# Antibody substitutions against a TonB C-terminal domain-containing protein

The starting design is an antibody Fv whose heavy and light chains sit against a TonB C-terminal domain-containing protein from Verrucomicrobiota.

Starting design: VH: QITLKESGPTLVKPTQTLTLTCTFSGFSLSTYVLEISWIRQPPGKALEWLASIAIFDFKEYNPSLKSRLTVTKDTSKNQVVLTMTNMDPVDTATYYCARLTKRGFDYWGQGTLVTVSS VL: DIQMTQSPSSLSTSVGDRVTITCRASQDIYKYVAWYQQKPGKAPKLLIYDATNLQSGVASRFSGSGSGTDFTFTISSLQPEDVATYFCQQQWDTPFTFGQGTKLEIK

Target: MVPHRAAEAVKSSGSPRNPSGAGEANASSSGSPSSGPSWYYALIRDRLYAAWDQPLHLAAQNLVAKVQIFVAKDGRISKPVLLGSSGNEEFDRTALAAADQVETVGEARPSDVPETVTVTFRMVR

Backbone model:
């Protein structure tokens, strides 16, 4: 188990949940899972999940995609890149679209958070 | 007016399951109020964080107690529910719910003392 | 788990005195410590967040300092209403953990 600040998450009406909520954060710095306070990663996760049009018909497949974003000092989000494919093109497209749609975290990036952040997209039951 | 209030039994027997409800008002889970958490305090001892639940049902549990804890919420009732199985006298404590923001636990309920005794 | 070691465990001093309480984290938590006041039979009250920032509505005699692993909480001039237990809490990662507390009394 990686020492970390946040658990994986569950979203939307009728959406399945992530695994139990133990373990790895849904958002983390690239290559460093505990490089920043848990509240900022939770905020990034919640912003992206709010924008995510979850493909509910895929929920039973337990798909996981990882998307990397760039977070500017003022909290602006850019440059979404698929770092880890779920193996399903539709799932991956919805995750990338969510990351592309969100223009800002809504809070300035703390100096102890790296500008590259990886977000795990998983339907939570 | 921001409030949180814990409700549930104040006396349980060893091995029973404790169910506590946190009813809150004056706020909702959001990108500012990130989580509602359960925190307990045995008499005369340190506070211990138990579990948290967030807007999209993200949950976290204290690893030392995870097998005994379940947290859920009912957004329509502004309630968060903690279930803790197999209660023991060492679990006697005041149980609090509190909201978490980037600044920390800024609002707490008054707490409810749960005594675990034969 | 990040352990928070607080000292002293108790302190008895006079009105008007300067009070200093320390907290040490078992790892680097940068600035992510909060300080709480708890009076008997009451819920904790947030006083300081991010090591140094005063929560709204909190008297200016309370302050905090430190970063990394070593943090200090200070009451510049103790008042009678400050009799309470004070404790730190790390906000870096779960499980969120608390110091054991410092019981402050007036002699």
């Amino acid at each position: 188990m990686v020492p970390h600040r946040a658990a994986e998450a569950v979203k939307s009406s009728g959406s399945p949940r992530n695994p139990s909520g133990a373990g790895e954060a849904n958002a983390s710095s690239s290559g460093s899972p505990s490089s920043g306070p848990s509240w900022y990663y939770a905020l990034i996760r919640d912003r992206l999940y709010a924008a995510w049009d979850q493909p509910l018909h895929l929920a039973a497949q337990n798909l996981v995609a990882k998307v990397q974003i760039f977070v500017a000092k003022d909290g602006r989000i850019s440059k979404p890149v698929l770092l880890g494919s779920s193996g399903n093109e539709e799932f991956d497209r919805t995750a990338l679209a969510a990351a592309d749609q969100v223009e800002t975290v809504g809070e300035a990036r703390p100096s102890d958070v790296p500008e590259t952040v990886t977000v795990t997209f998983r339907m939570v039951r | 007016q921001i409030t949180l209030k814990e409700s549930g039994p104040t006396l349980v027997k060893p091995t029973q399951t404790l169910t506590l409800t946190c009813t809150f008002s004056g706020f909702s889970l959001s990108t500012y109020v990130l989580e509602i958490s359960w925190i307990r305090q045995p008499p005369g001892k340190a506070l211990e964080w138990l579990a948290s639940i967030a807007i999209f049902d993200f949950k976290e549990y204290n690893p030392s107690l995870k097998s005994r804890l379940t947290v859920t919420k009912d957004t329509s009732k502004n309630q968060v529910v903690l279930t803790m199985t197999n209660m023991d006298p060492v679990d006697t404590a005041t149980y609090y719910c509190a909201r978490l923001t980037k600044r920390g636990f800024d609002y707490w309920g008054q707490g409810t003392l749960v005594t675990v005794s034969s | 788990d990040i352990q928070m070691t607080q000292s002293p465990s108790s302190l008895s001093t006079s009105v008007g005195d300067r009070v200093t309480i320390t907290c040490r984290a078992s790892q680097d938590i940068y600035k992510y410590v909060a300080w709480y006041q708890q009076k008997p039979g009451k819920a904790p009250k947030l006083l300081i967040y991010d090591a140094t920032n005063l929560q709204s509505g909190v008297a200016s005699r309370f302050s905090g300092s430190g970063s990394g692993t070593d943090f200090t909480f200070t009451i510049s001039s103790l008042q009678p209403e400050d009799v309470a237990t004070y404790f730190c809490q790390q906000q870096w990662d779960t499980p969120f953990t608390f110091g054991q507390g410092t019981k402050l009394e007036i002699k």

All structures and binding changes here are computational predictions, not observations. Numbering runs sequentially along each chain and follows no antibody scheme.

The heavy chain covers a helical stretch of the target. Heavy Thr31 rests on target Leu43 and Arg47, and heavy Ile55, Phe56 and Phe58 gather around target Arg45, Asp46, Tyr49 and Ala50. Heavy Leu34 and Lys102 meet target Trp39, with the lysine also pairing with target Glu107. Light Trp92 follows target Ser35 through Ser38, while light Tyr30 and Tyr32 contact target Asp112.

Each round is compared with the parent sequence, the best design up to that point.

## Round 1: light F96L

Q: What happens when light F96L replaces a CDR-L3 ring with a branched side chain?

A: The predicted effect is strongly negative. Light Phe96 only grazes target Ser38, yet with leucine the complex cannot be modelled reliably. So faint a contact does not explain the loss, though the ring may support the surrounding loops. Phenylalanine stays.

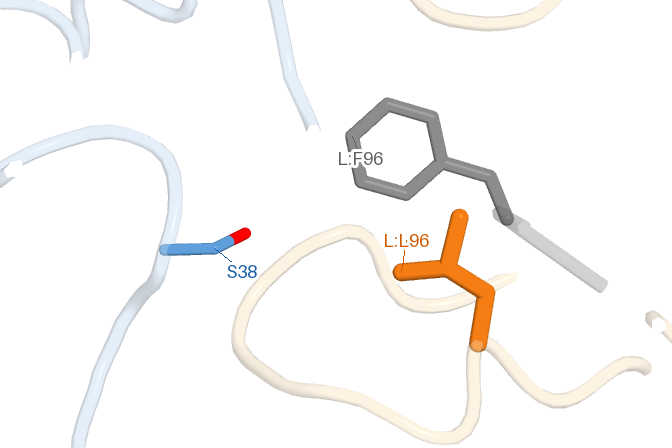
Light F96L beside target Ser38, with the old side chain gray, the new one orange and target residues blue. The close-ups each come from a single predicted structure, whose polar contacts are dashed; only those that persist from model to model count as bonds in the text.

## Round 2: light T94E

Q: How does light T94E, a longer, acidic side chain in CDR-L3, fare?

A: It has a positive predicted effect and enters the parent sequence. Light Thr94 hardly reaches target Arg5, whereas glutamate, in a shifted pose, hydrogen-bonds to target Ser38. The added reach plausibly gives this position a useful polar partner.

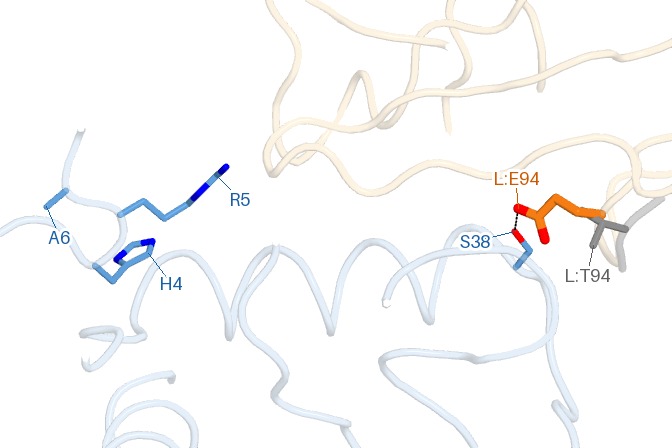
Light T94E with target His4, Arg5, Ala6 and Ser38.

## Round 3: heavy L34Y

Q: What follows when heavy L34Y puts an aromatic ring in CDR-H1?

A: The predicted effect is negative, so the substitution is set aside. Heavy Leu34 lies against target Trp39, but tyrosine finds no stable partner. The binder shifts: heavy Tyr32 takes over target Leu43 and Arg47 from heavy Thr31, and heavy Lys102 loses its packing against target Glu107. The ring may fit poorly among its present neighbours.

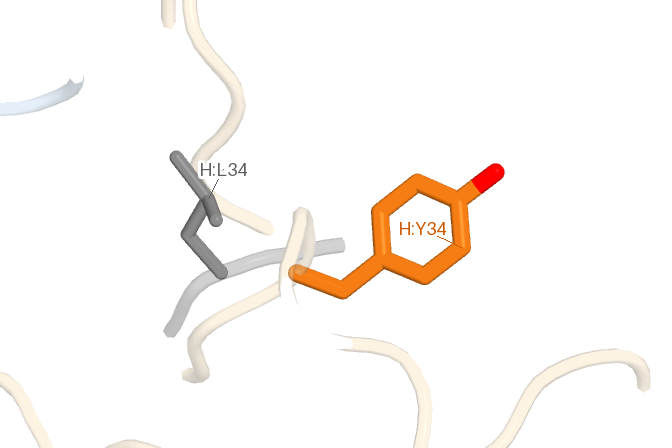
Heavy L34Y, with the old binder overlaid on the new pose.

## Round 4: light Y30S

Q: Light Y30S trims a CDR-L1 tyrosine to serine. What is the result?

A: The predicted effect is positive, and serine is carried forward. Where the ring leans on target Asp112, serine hydrogen-bonds to it. A small hydroxyl donor may suit this charged loop residue better than a bulky ring. The gain comes even though the shifted pose breaks the bond between light Glu94 and target Ser38.

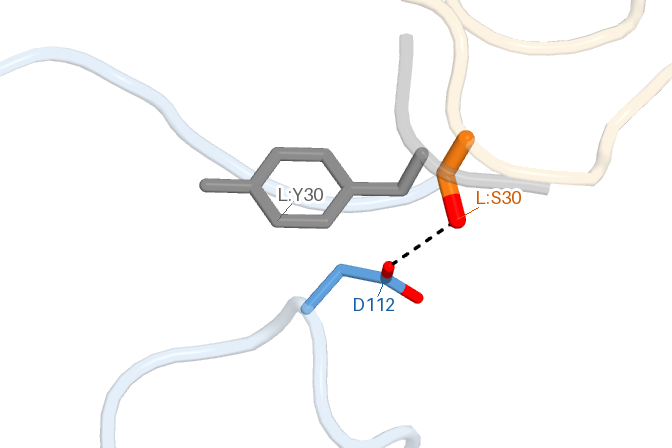
Light Y30S beside target Asp112.

## Round 5: heavy F58M

Q: What does heavy F58M do by exchanging a CDR-H2 ring for a flexible chain?

A: Its predicted effect is strongly negative, and phenylalanine remains. Both residues touch target Ala25 and Arg45, but methionine gives up target Tyr49 for packing and a backbone hydrogen bond at Asp46. As the binder moves, heavy Phe56 also leaves target Tyr49. New salt bridges from heavy Glu60 and light Glu94 to target Arg45 do not compensate, suggesting that this helical surface favors a broad ring.

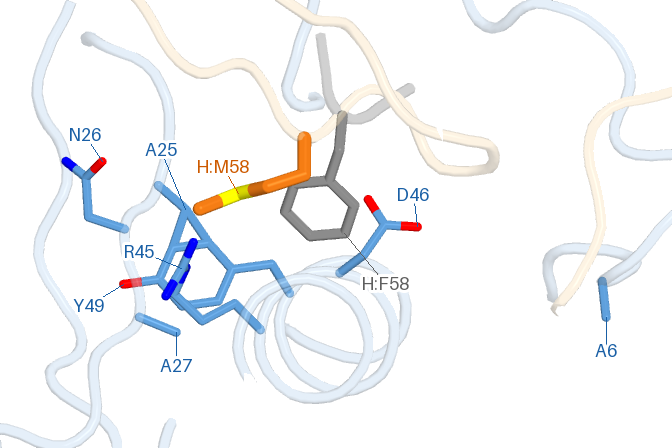
Heavy F58M with target Ala25, Arg45, Asp46 and Tyr49.

## Round 6: light E94D

Q: Light E94D shortens a CDR-L3 acid by one carbon. How does it compare?

A: The shorter acid has a negative predicted effect. In the parent sequence, light Glu94 just brushes target Ser38. Aspartate, in an altered pose, instead touches target Met1 and hydrogen-bonds to its backbone. The charge is unchanged, so reach probably matters, and a chain end may be a poor anchor. Glutamate is kept.

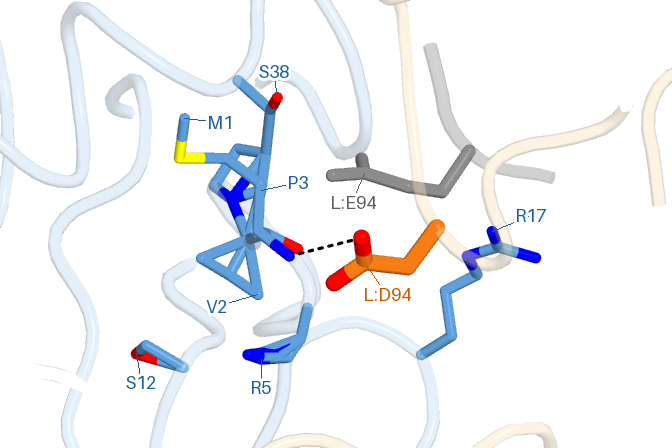
Light E94D with target Met1, Arg5, Arg17 and Ser38.

## Round 7: heavy L34Y and E35G

Q: What happens when heavy L34Y and E35G change adjacent CDR-H1 residues?

A: Together they have a positive predicted effect, and both join the parent sequence. Heavy Tyr34 contacts target Trp39, Ala42 and Leu43, where leucine meets only Trp39. Heavy Glu35 skims target Arg45, while glycine has no lasting contact. In the new pose, heavy Thr31 leaves target Arg47 and hydrogen-bonds to target Glu107, and CDR-H2 repacks around target Asp46.

Since L34Y alone is unfavorable in round 3, glycine may supply room or flexibility for the ring. E35G is not tested alone, so the credit belongs to the pair.

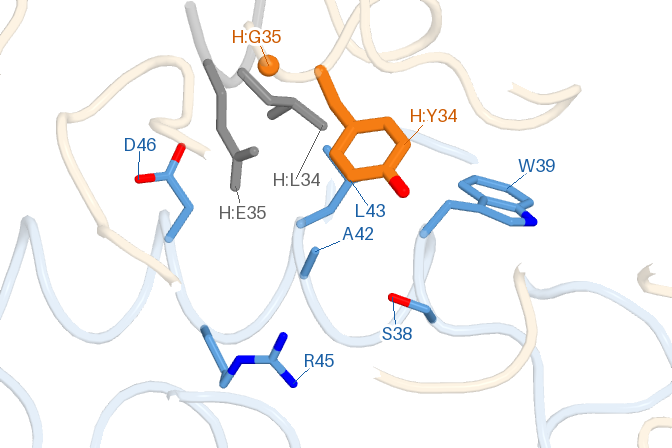
Heavy L34Y and E35G with target Trp39, Ala42, Leu43 and Arg45.

## Round 8: heavy K102Y

Q: How does the design respond when heavy K102Y trades a CDR-H3 charge for a ring?

A: The predicted effect is large and negative, so lysine stays. Heavy Lys102 lies along target Trp39 and forms a salt bridge with target Glu107. Tyrosine touches both but cannot pair charges, and the shift also pulls heavy Thr31 off that glutamate. The site appears to need both the hydrocarbon stem and the positive tip of lysine.

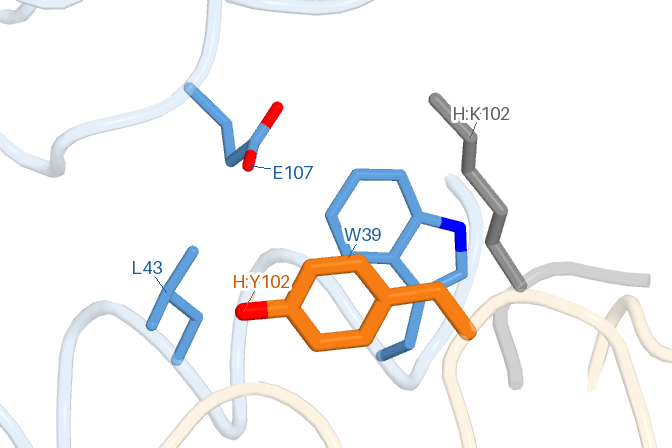
Heavy K102Y with target Trp39, Leu43 and Glu107.

## Round 9: heavy E60D

Q: What comes of shortening a CDR-H2 acid with heavy E60D?

A: The predicted effect is neutral, leaving the parent sequence unchanged. Either acid forms a salt bridge with target Arg45, although the pose moves. The long, flexible arginine can presumably accommodate both lengths.

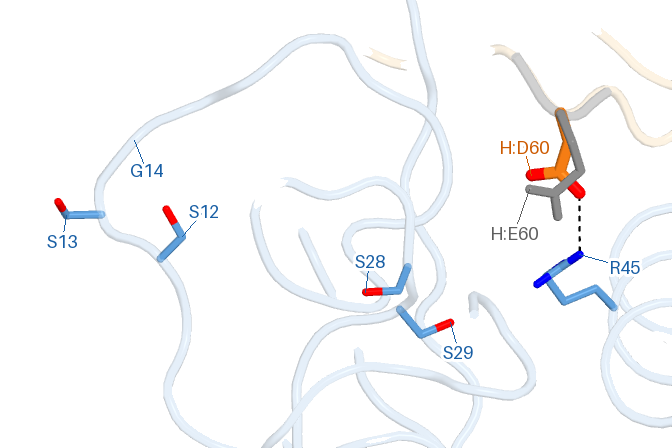
Heavy E60D with target Ser28, Ser29 and Arg45.

## Round 10: light W92F

Q: Light W92F gives CDR-L3 a smaller aromatic side chain. What changes?

A: Predicted binding holds about level, and tryptophan is retained. Light Trp92 covers target Ser35, Gly36 and Pro37, while phenylalanine settles on target Ser34. Both keep a backbone-to-backbone hydrogen bond with target Ser38, which may matter more than ring size. That serine also loses its bond to light Glu94 and gains one to the backbone of light Gln91.

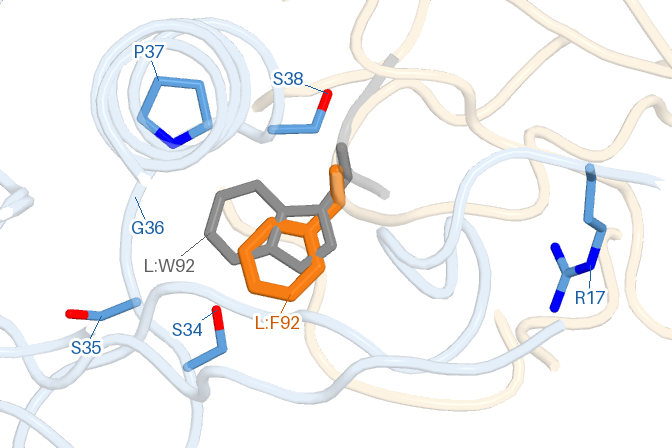
Light W92F with target Arg17 and Ser34 through Ser38.

## Round 11: heavy F56W and light D93R

Q: Heavy F56W enlarges a CDR-H2 ring while light D93R reverses a CDR-L3 charge. How does the pair fare?

A: The combined predicted effect is negative, and neither is kept. Tryptophan still contacts target Asp46 and Ala50, but swaps Arg47 for Tyr49 and loses the backbone hydrogen bond to Asp46. Light Arg93 hydrogen-bonds to the backbone of target Ser34 and Gly36, giving up aspartate's salt bridge with target Arg17. Heavy Thr31 also parts from target Glu107. Either substitution, or both, could be responsible.

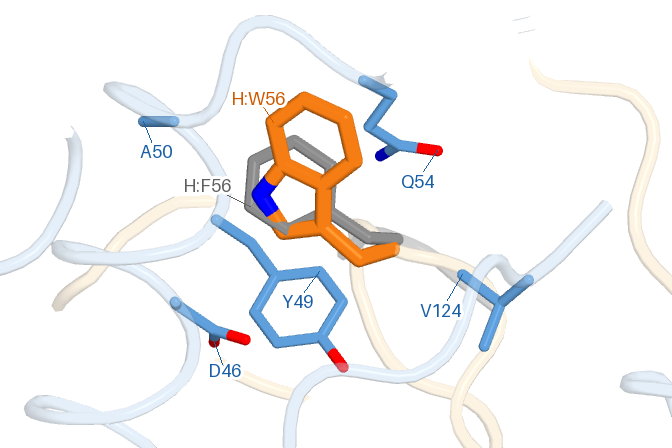
Heavy F56W with target Asp46, Tyr49 and Ala50, the old binder overlaid on the new pose.

## Round 12: light F96Y

Q: What does a hydroxyl added to CDR-L3 by light F96Y do?

A: Its predicted effect is negligible, so phenylalanine stays. Both rings rest against target Ser38, and tyrosine adds a hydrogen bond to it. The serine also gains light Gln91 as a partner but loses light Glu94, so these changes may offset each other. Taken with round 1, this suggests that the ring is the important feature.

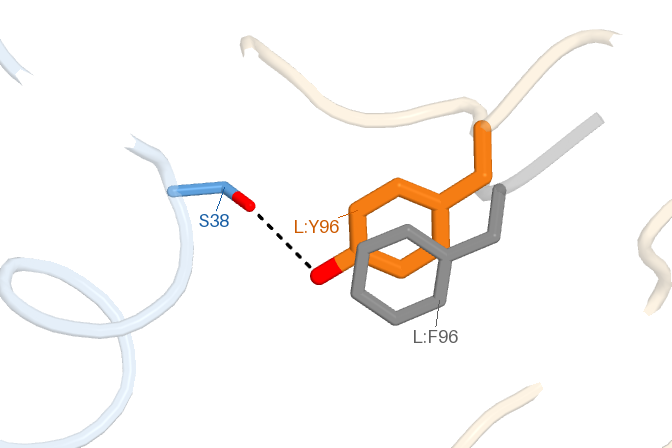
Light F96Y beside target Ser38.

## Round 13: light W92N

Q: What results when light W92N replaces the CDR-L3 tryptophan with a small amide?

A: The substitution is neutral in its predicted effect and is not adopted. Asparagine loses the packing along target Ser35 to Pro37 but preserves the backbone bond to Ser38. As in round 10, that bond seems more important than the side chain. New contacts, including light Tyr32 against target Gly36, may also compensate.

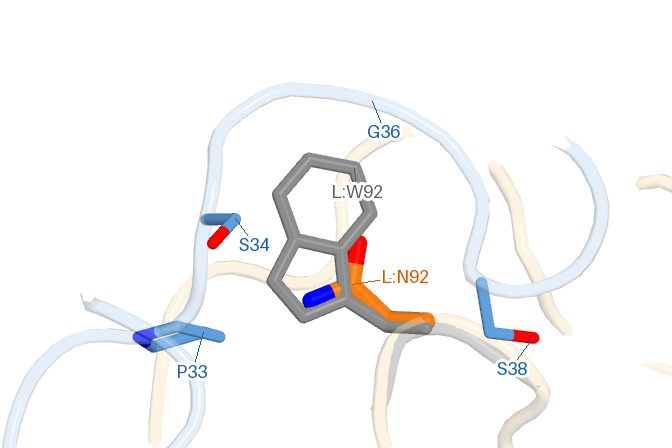
Light W92N with target Pro33, Ser34, Gly36 and Ser38, the old binder overlaid on the new pose.

## Round 14: heavy I55L

Q: Heavy I55L moves a side-chain branch in CDR-H2. What is the outcome?

A: Essentially no change is predicted, and isoleucine remains. Both residues hydrogen-bond to target Asp46 through their backbone, which probably explains why either isomer serves despite a shift in pose.

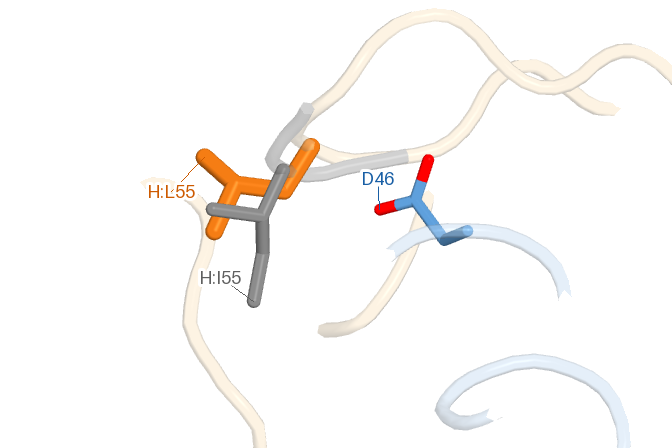
Heavy I55L beside target Asp46.

## Round 15: heavy F56T

Q: How does heavy F56T, a small polar residue in place of a CDR-H2 ring, compare?

A: The predicted effect is strongly negative, and the parent sequence stands. Heavy Phe56 spans target Asp46, Arg47 and Ala50. Threonine touches target Asp46 and Tyr49 and hydrogen-bonds to the aspartate. That aspartate, however, loses its bonds to the backbones of heavy Ile55 and Phe58 and its contact with heavy Ala54. The phenyl ring may seat the whole loop on the helix.

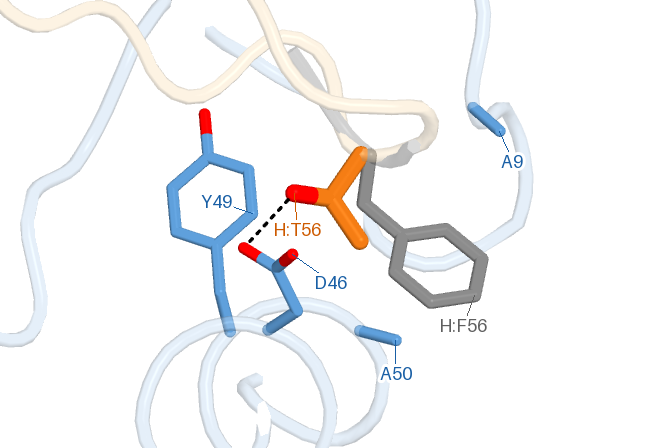
Heavy F56T with target Asp46, Tyr49 and Ala50, the old binder overlaid on the new pose.

## The best design overall

The top-ranked variant carries light T94E and Y30S with heavy L34Y and E35G. Relative to the start, their predicted effect is strongly positive, and the interface is modelled with confidence.

Final design: VH: QITLKESGPTLVKPTQTLTLTCTFSGFSLSTYVYGISWIRQPPGKALEWLASIAIFDFKEYNPSLKSRLTVTKDTSKNQVVLTMTNMDPVDTATYYCARLTKRGFDYWGQGTLVTVSS VL: DIQMTQSPSSLSTSVGDRVTITCRASQDISKYVAWYQQKPGKAPKLLIYDATNLQSGVASRFSGSGSGTDFTFTISSLQPEDVATYFCQQQWDEPFTFGQGTKLEIK

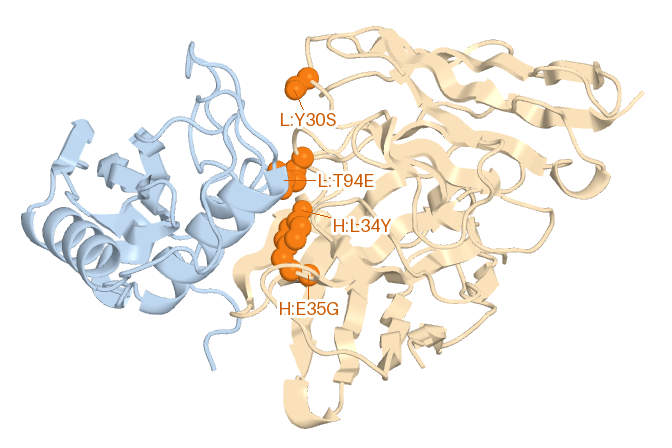
The final complex, with the target pale blue, the binder pale orange and side chains that differ from the start as orange spheres.

## What this target wants from a binder

Along the target helix, the predictions favor aromatic side chains. Heavy Phe56 and Phe58 cover the surface from target Arg45 to Ala50, while their backbones and that of heavy Ile55 hold target Asp46. Heavy Tyr34, when accompanied by Gly35, covers target Trp39, Ala42 and Leu43.

Around this core, they favor complementary charges and hydrogen bonds. Heavy Lys102 and Thr31 engage target Glu107, either acid at heavy 60 pairs with target Arg45, and light Glu94 reaches target Arg45 and Ser38. Light Asp93 pairs with target Arg17, and light Tyr32 bonds to target Asp112. Serine is preferred to tyrosine at light 30, although its bond to target Asp112 does not persist in the final model. Light 96 accepts phenylalanine or tyrosine, and light 92 and heavy 55, which bond through their backbones, tolerate the replacements tried.

The predictions argue most strongly against removing the rings at heavy 56, heavy 58 or light 96, or the charge at heavy 102. They also disfavor shortening light Glu94, placing heavy Tyr34 beside Glu35, and combining heavy F56W with light D93R.